# Exploring a minibinder against a DUF4176 protein

The target is the DUF4176 domain-containing protein from Criibacterium bergeronii.

Target sequence: MENDKLLPIGSVVILKEAKKRVMIIGRIQKSQGEIFDYSSCLYPEGYIKSDQLILFNNSDIDKIFFVGFQDEEEVEFYKKIEEFKKNNQNG

Starting binder sequence: DENEIKYTNANLYFDVEAKSKKEAEKKAKKIAKEFEKIFKKYKKKLPKMELVIWQGGIYKIGEKEYEVYVNLLVYATKKDYEKFIKDIKKVIQ

Backbone model:
Amino acid sequence: MENDKLLPIGSVVILKEAKKRVMIIGRIQKSQGEIFDYSSCLYPEGYIKSDQLILFNNSDIDKIFFVGFQDEEEVEFYKKIEEFKKNNQNG
Amino acid sequence: DENEIKYTNANLYFDVEAKSKKEAEKKAKKIAKEFEKIFKKYKKKLPKMELVIWQGGIYKIGEKEYEVYVNLLVYATKKDYEKFIKDIKKVIQ
Repeated sequence: MENDKLLPIGSVVILKEAKKRVMIIGRIQKSQGEIFDYSSCLYPEGYIKSDQLILFNNSDIDKIFFVGFQDEEEVEFYKKIEEFKKNNQNG
Repeated sequence: DENEIKYTNANLYFDVEAKSKKEAEKKAKKIAKEFEKIFKKYKKKLPKMELVIWQGGIYKIGEKEYEVYVNLLVYATKKDYEKFIKDIKKVIQ
């Protein structure tokens, strides 16, 4: 199984070419007709305003510093994410 | 409940000796494969047990030294989780 898996919210990463880390706060985020894997805010500043969110895809990630909290609720929710990805990427 | 099967996160930070980031990545992948081999032995006796491995960042900490971050999501009882993690940690010591 190839790793198309998305990181849980609360994960902290740094993007390629970036100097600041970001924290993932949303997944499967639509903007301007394009779907992105993630929405994020600057780490450690956090969410301030919606126009300051940083949208990116798995391929943009350089390094993962922390994987967010995962429990039964996150695992069950992720099944819905997988279902959405399959339906929208295939059709 | 100690007999309850639940998800537990393990965050592992360990050092590898490497001349480059590419070599460190190769070593980290090899270590992750060893984690999978250990899990397969547990899975045979504990068919409900699950493992998800997240390969995290690889960070240069010295001239020939890199720190590797790996997150493990394990579905097991507390007792089986502790035994599994003990075996996992032997790989990176």

All structures and binding effects here are computed estimates that experiments would have to confirm.

## Design 1: K21D

Each design is built on and compared with the reference, the best design so far, which is initially the starting binder. Its K21, in the first helix, only grazes target D62. Does K21D strengthen the binder's hold on the target?

Result: Yes, predicted binding strengthens, and this becomes the reference. D21 makes no lasting contact, but binder I58 gains a backbone hydrogen bond to target K63. Any benefit seems indirect.

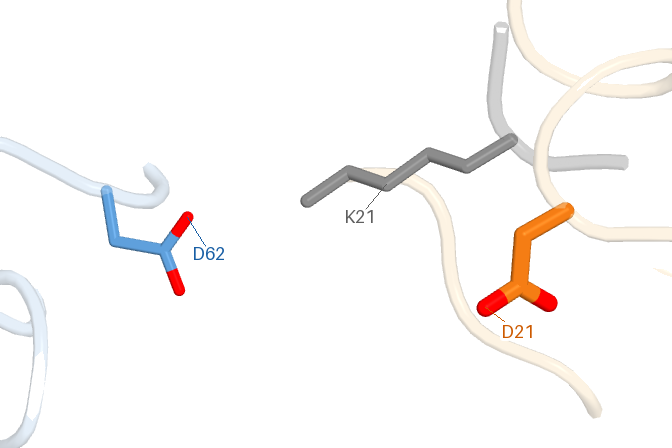
K21D near target D62, with the old side chain gray, the new one orange and target residues blue. In every panel, a dashed line is a polar contact in that particular model; some don't hold up in repeat predictions, and the text doesn't count them.

## Design 2: G57N, Y59R, Y69F

On the binder's second strand, G57 pairs backbone to backbone with target I64, and Y59 rests against target K63 and F65. Third-strand Y69 covers target I64 through V67 and hydrogen-bonds to the V67 backbone. Can you tell whether G57N, Y59R and Y69F damage the interface?

Result: Yes, predicted binding suffers greatly, and the reference stays. No reliable bound structure emerges. Three contacts with one stretch of the target change together, so none can be singled out.

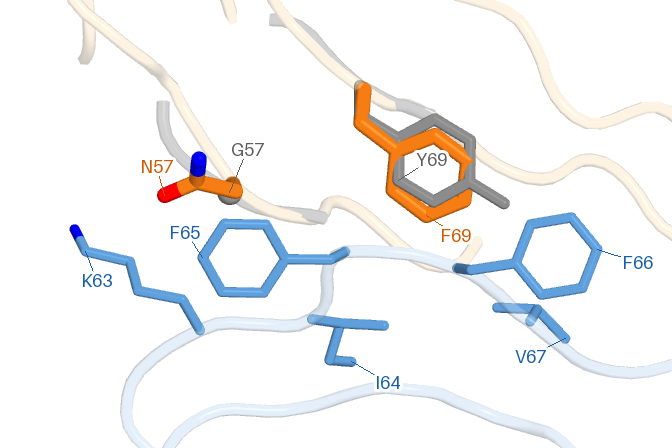
Y69F and G57N, with target K63 through V67.

## Design 3: K6R, N9V, Y75W

N9, on the binder's first strand, hydrogen-bonds to the backbone of target Q70, while binder K6 and Y75 only brush target E72. What's the binding verdict on K6R, N9V and Y75W?

Result: Unfavorable, with much weaker predicted binding, so the reference is unchanged. The binder cannot be placed with confidence. Valine's side chain cannot hydrogen-bond, making N9V a plausible but unproven cause.

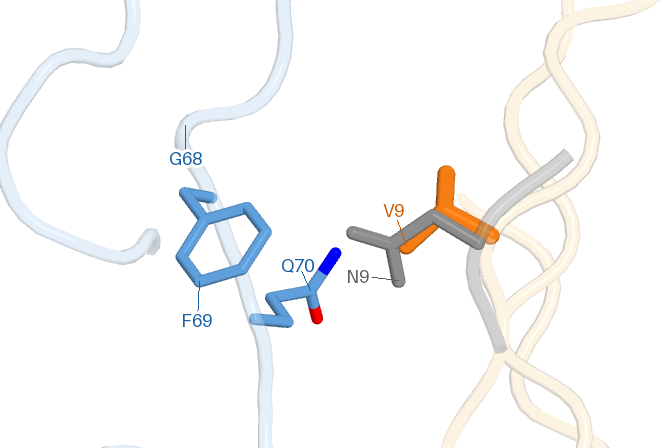
N9V laid onto the reference pose, beside target G68, F69 and Q70.

## Design 4: N9Q, Q55F

Binder N9 bonds to the target's Q70 backbone, and second-strand Q55 scarcely reaches target I64. Do N9Q and Q55F tighten the binder's hold?

Result: Yes, computed binding strengthens, and both replacements enter the reference. Q9 bonds to the backbones of target G68 and Q70 and to the Q70 side chain, and lies against target F69 and Q70. Binder F55 stays marginal, so glutamine's longer reach is the likelier explanation. Backbone pairing with target I64 also shifts from binder G57 to G56, and binder N71 loses its bond to target Q70.

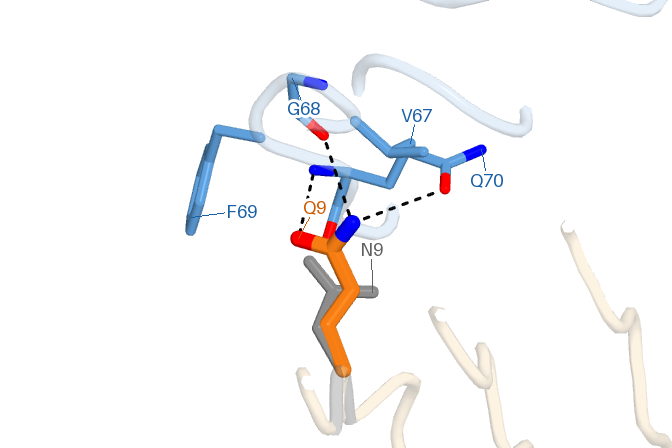
N9Q, with target V67 through Q70.

## Design 5: G56N, Y69N, L73Y

Binder G56 now pairs with target I64. On the third strand, Y69 covers target I64 through F66 and L73 leans on target Q70. Would you expect G56N, Y69N and L73Y to damage the interface?

Result: Yes, modelled binding suffers badly, and the reference stands. No dependable pose is found. Losing the ring at 69, restricting the backbone at 56 or crowding position 73 could each contribute.

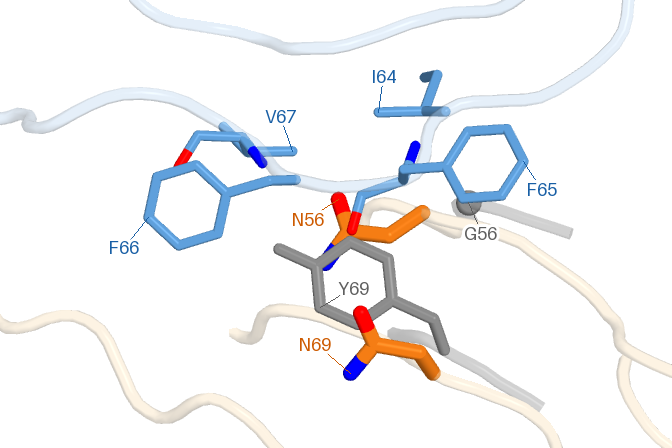
Y69N and G56N laid onto the reference pose, with target I64 through V67.

## Design 6: Y59W

Binder Y59 lies against target K63 and F65 and hydrogen-bonds to the target's I64 backbone. What's the verdict on Y59W?

Result: Indifferent, with no real change in predicted binding, so the reference keeps tyrosine. Tryptophan preserves the packing but drops the hydrogen bond. Either that bond matters little or the larger ring compensates.

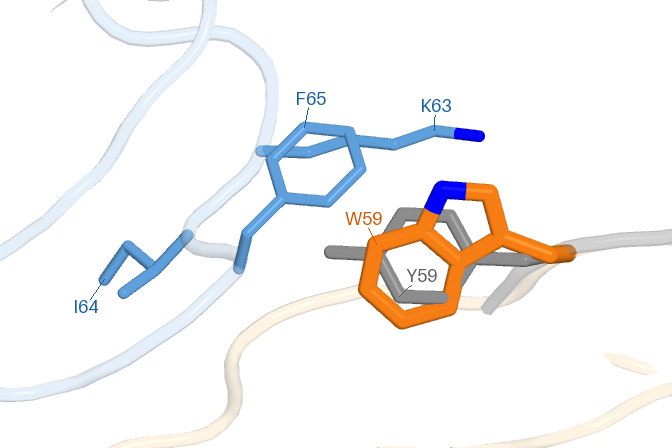
Y59W, with target K63, I64 and F65.

## Design 7: K6I, G56R, Y69F

Binder K6 skims target E72, G56 pairs with target I64, and Y69 covers target I64 through F66 while bonding to the V67 backbone. Do K6I, G56R and Y69F strengthen binding?

Result: No, predicted binding gets far weaker, and the reference remains. R56 touches target L7 and I64 but loses the backbone pairing, and binder F69 meets only target I64 and V67. Binder Q9 also loses part of its grip. The new contacts that appear elsewhere seem unable to repay these losses.

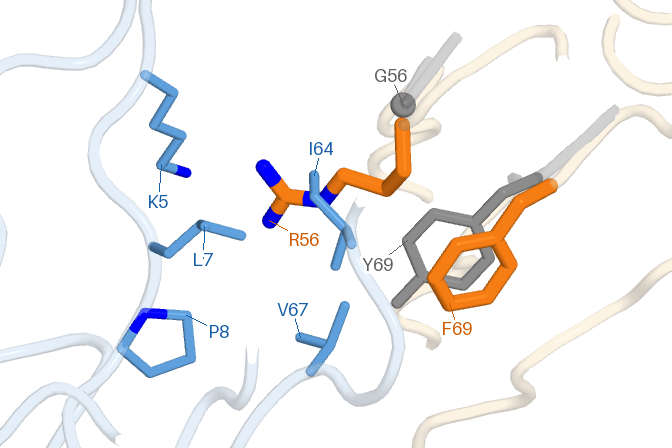
Y69F and G56R near target L7, I64 and V67, with the old binder laid onto the new pose.

## Design 8: V52H, W54F, Y59W

Along the binder's second strand, V52 meets target K5, W54 covers target K5, L6, L7 and V67, and Y59 meets target K63 and F65. Can you tell whether V52H, W54F and Y59W harm the interface?

Result: No, they are predicted to benefit binding, and all three join the reference. F54 keeps tryptophan's partners and adds target N3 and P8, H52 hardly reaches target K5, and binder N71 regains its bond to target Q70. Since Y59W alone is neutral, a better fit of the smaller ring at 54 is plausible, though not isolated.

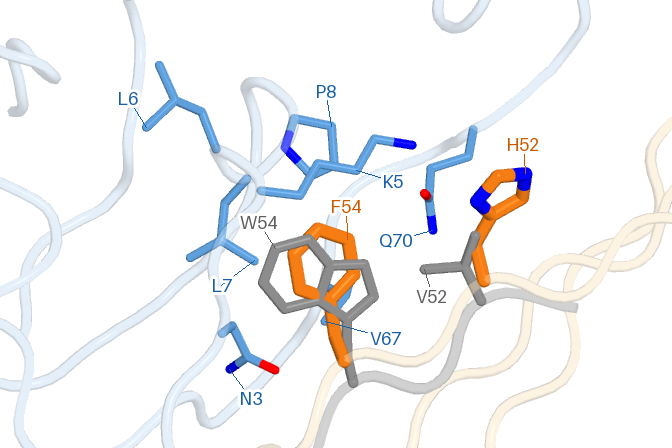
W54F and V52H, with target N3, K5 through P8, and V67.

## Design 9: Q9Y

Binder Q9 bonds to the backbones of target G68 and Q70 and rests on target F69 and Q70. What's the binding verdict on Q9Y?

Result: Unfavorable, with far weaker computed binding, so the reference keeps Q9. This replacement alone leaves no trustworthy pose. A rigid, bulky ring probably cannot reproduce the bonds that a slim amide makes with this loop.

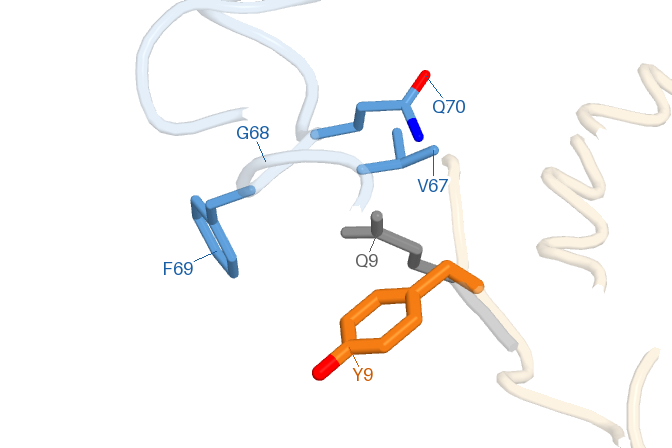
Q9Y laid onto the reference pose, with target V67 through Q70.

## Design 10: Y13Q, K29R, L73R

The binder's first-strand Y13 grazes target F65, its helical K29 touches target M1, and its L73 rests on target Q70. Do Y13Q, K29R and L73R improve the binder's hold?

Result: No, predicted binding gets much weaker, and the reference stays. The bound arrangement is uncertain. Arginine at 73 may bring unwelcome positive charge near target K5, but the other replacements could share the blame.

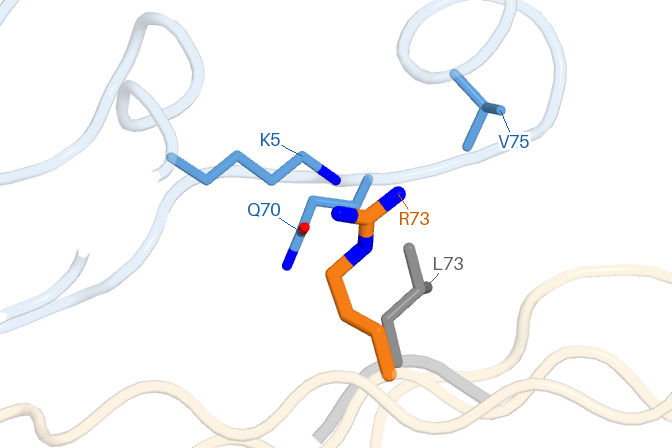
L73R laid onto the reference pose, with target K5, Q70 and V75.

## Design 11: L73Q

Binder L73 presents a nonpolar side chain to target Q70. Would you say L73Q alone damages the interface?

Result: Yes, predicted binding suffers heavily, and the reference keeps leucine. Yet Q73 still touches target Q70 and adds hydrogen bonds to target K5 and Q70, so the contacts do not explain the drop. Perhaps the site prefers a nonpolar group, since burying an amide costs its bonds to water.

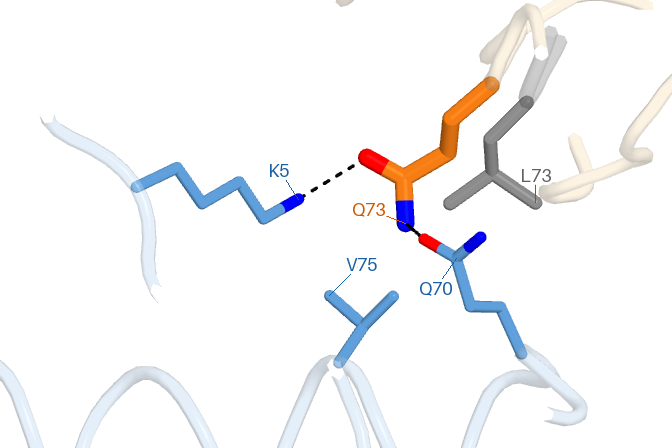
L73Q, with target K5, Q70 and V75.

## Design 12: A28V, F54N, F55L

Binder F54 sits among target N3, K5 through P8, and V67. Its neighbor F55 touches target M1 and makes a backbone hydrogen bond to target N3, while helical A28 just reaches M1. What's the verdict on A28V, F54N and F55L?

Result: Unfavorable, with weaker modelled binding, and the reference is retained. N54 keeps only target V67, L55 loses target M1 and N3, and V28 has no stable contact. Letting go of the target's N-terminal loop probably explains the decline.

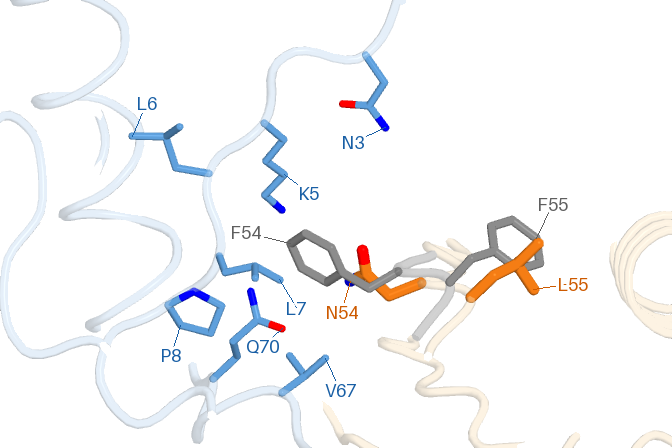
F54N and F55L, with target N3, K5 through P8, and V67.

## Design 13: Y7R, E25V, F54V

The binder's first-strand Y7 lies on target E72 and V75, helical E25 bonds to the target's M1 backbone, and F54 spans the target's N-terminal loop and V67. Do Y7R, E25V and F54V strengthen binding?

Result: No, computed binding gets far weaker, and the reference holds. No convincing complex is predicted. Removing two aromatic surfaces and a hydrogen-bonding group together may simply cost too much.

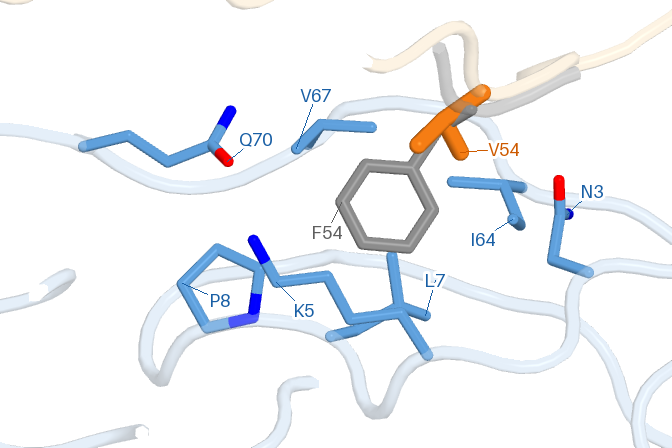
F54V laid onto the reference pose, near target N3, K5, L7, P8 and V67.

## Design 14: F54W, F55H, G56Q

Binder F54 and F55 hold the target's N-terminal loop, and G56 pairs with target I64. Can you tell whether F54W, F55H and G56Q hurt the interface?

Result: Yes, binding is expected to suffer, and the reference is unchanged. W54 gains target I64 but misses N3 and P8, and H55 has no steady partner. Q56 preserves the pairing, though binder I58 loses its bond to target K63. A looser fit to the loop is a likely contributor.

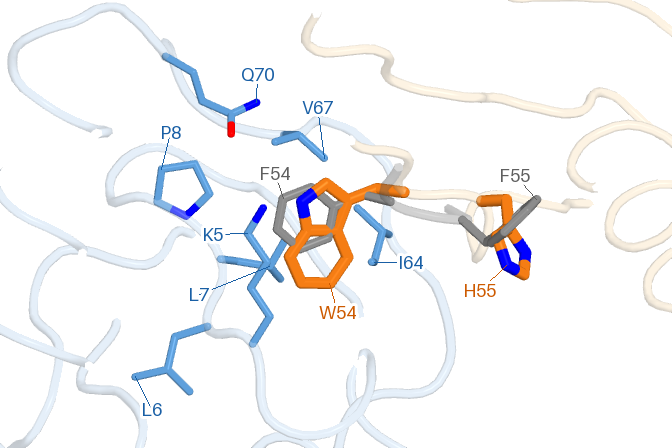
F54W and F55H, with target K5 through P8, I64 and V67.

## Design 15: Q9L, W59Q

Binder Q9 bonds to the target backbone at G68 and Q70, and W59 rests on target K63 and F65. What's the binding verdict on Q9L and W59Q?

Result: Unfavorable, with much weaker predicted binding, so neither enters the reference. The binder finds no reliable placement. Leucine lacks the amide at 9, echoing the valine and tyrosine designs, although losing the ring at 59 may also matter.

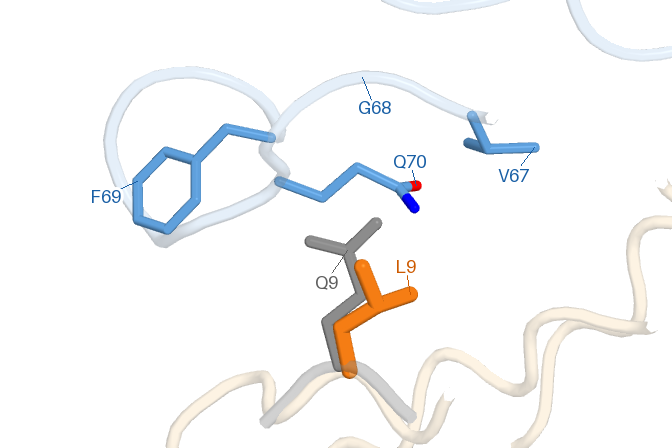
Q9L laid onto the reference pose, with target V67 through Q70.

## Design 16: A32V, Y75I

Neither A32, in the binder's first helix, nor Y75, on its third strand, consistently touches the target. Do A32V and Y75I strengthen the binder's hold?

Result: Yes, predicted binding strengthens, and this becomes the reference. Neither new residue makes steady contact, and binder Y7 loses a backbone hydrogen bond to target E72. The contacts leave this gain unexplained.

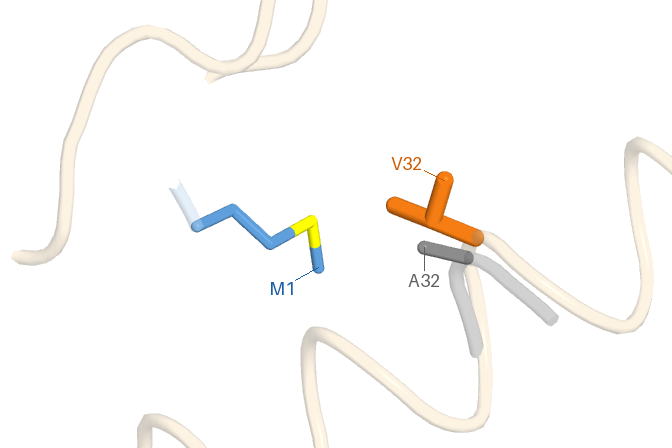
A32V, with target M1.

## Design 17: K29N, F55Y, N71H

Binder K29 and F55 both touch target M1, while third-strand N71 meets target V67 and bonds to target Q70. Would you expect K29N, F55Y and N71H to damage the interface?

Result: No, modelled binding benefits, and the reference takes all three. N29 and Y55 keep their predecessors' contacts, while H71 keeps only target V67. Binder Q9 gains a bond to target Q70, and binder I75 reaches target V75. Binder Y69, however, loses target F65, F66 and its bond to V67. The gain may reflect a resettling of the interface, with no single replacement clearly responsible.

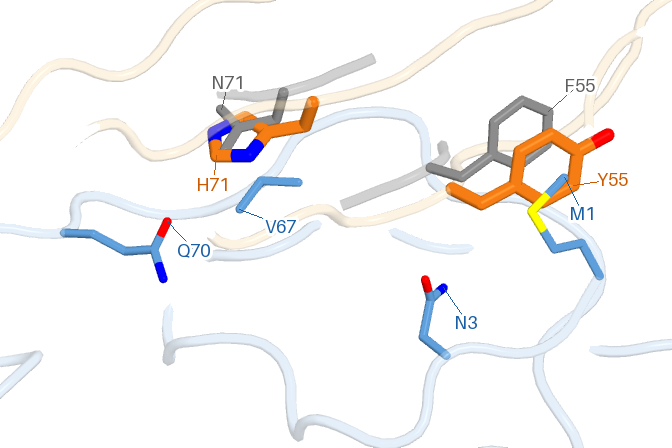
F55Y and N71H, with target M1, N3, V67 and Q70.

## Design 18: Q9N, F54Y, Y55L

Binder Q9 grips target G68 through Q70, F54 spans the target's N-terminal loop and V67, and Y55 engages target M1 and N3. What's the verdict on Q9N, F54Y and Y55L?

Result: Unfavorable, with far weaker predicted binding, and the reference stays. The shorter N9 loses the bond to target G68. Y54 bonds to target Q70 but gives up N3, L6 and P8, and L55 releases target M1 and N3. Loosening both target loops probably outweighs the new contacts.

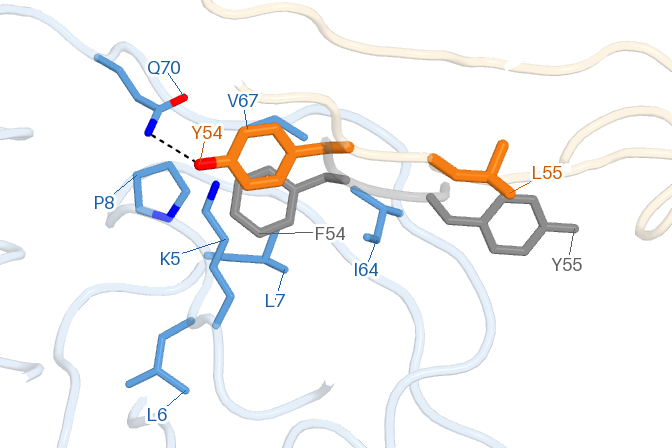
F54Y and Y55L, with target K5 through P8, I64, V67 and Q70.

## Design 19: Y7L, Y55E, G56A

Binder Y7 covers target D71, E72 and V75, Y55 engages target M1 and N3, and G56 pairs with target I64. Do Y7L, Y55E and G56A strengthen binding?

Result: No, computed binding gets much weaker, and the reference remains. No credible pose is obtained. The loss of two aromatic rings is a reasonable suspect, but it cannot be separated from the change at glycine.

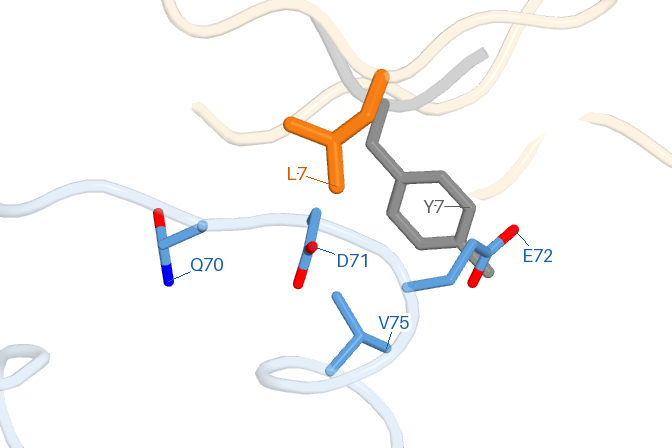
Y7L, with target Q70, D71, E72 and V75.

## What the predictions favor

The best overall is design 17, with a confidently modelled interface and far better predicted binding than the start. It carries N9Q, K21D, K29N, A32V, V52H, W54F, Q55Y, Y59W, N71H and Y75I.

Final binder sequence: DENEIKYTQANLYFDVEAKSDKEAEKKANKIVKEFEKIFKKYKKKLPKMELHIFYGGIWKIGEKEYEVYVHLLVIATKKDYEKFIKDIKKVIQ

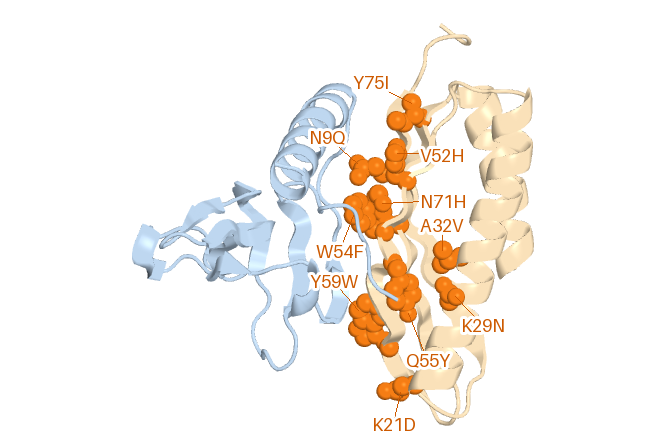
The final complex, with the target pale blue, the binder pale orange and side chains that differ from the start as orange spheres.

Single replacements give the clearest lessons. The predictions favor glutamine at binder position 9, where its amide reaches the backbones of target G68 and Q70, and nonpolar leucine at 73, against target Q70. They also prefer aspartate to lysine at 21, despite its lack of steady contact.

Combined replacements suggest that the target's N-terminal loop wants aromatic partners. Phenylalanine at binder position 54 spans that loop and target V67, while phenylalanine or tyrosine at 55 meets target M1, joined in the final model by binder N29 and V32. Binder G56 and I58 make backbone bonds to target I64 and K63, and either tyrosine or tryptophan at 59 covers target K63 and F65. Binder Y7 and I75 meet the target helix at V75, while binder Y69 and H71 rest on target I64 and V67, respectively.

The predictions argue against losing the amide at 9 or putting polar groups at 73, even ones that add hydrogen bonds. Every design that replaces G56 or Y69, or removes the ring at 7, 54, 55 or 59, also fares worse, though always alongside other replacements, so those warnings are less certain.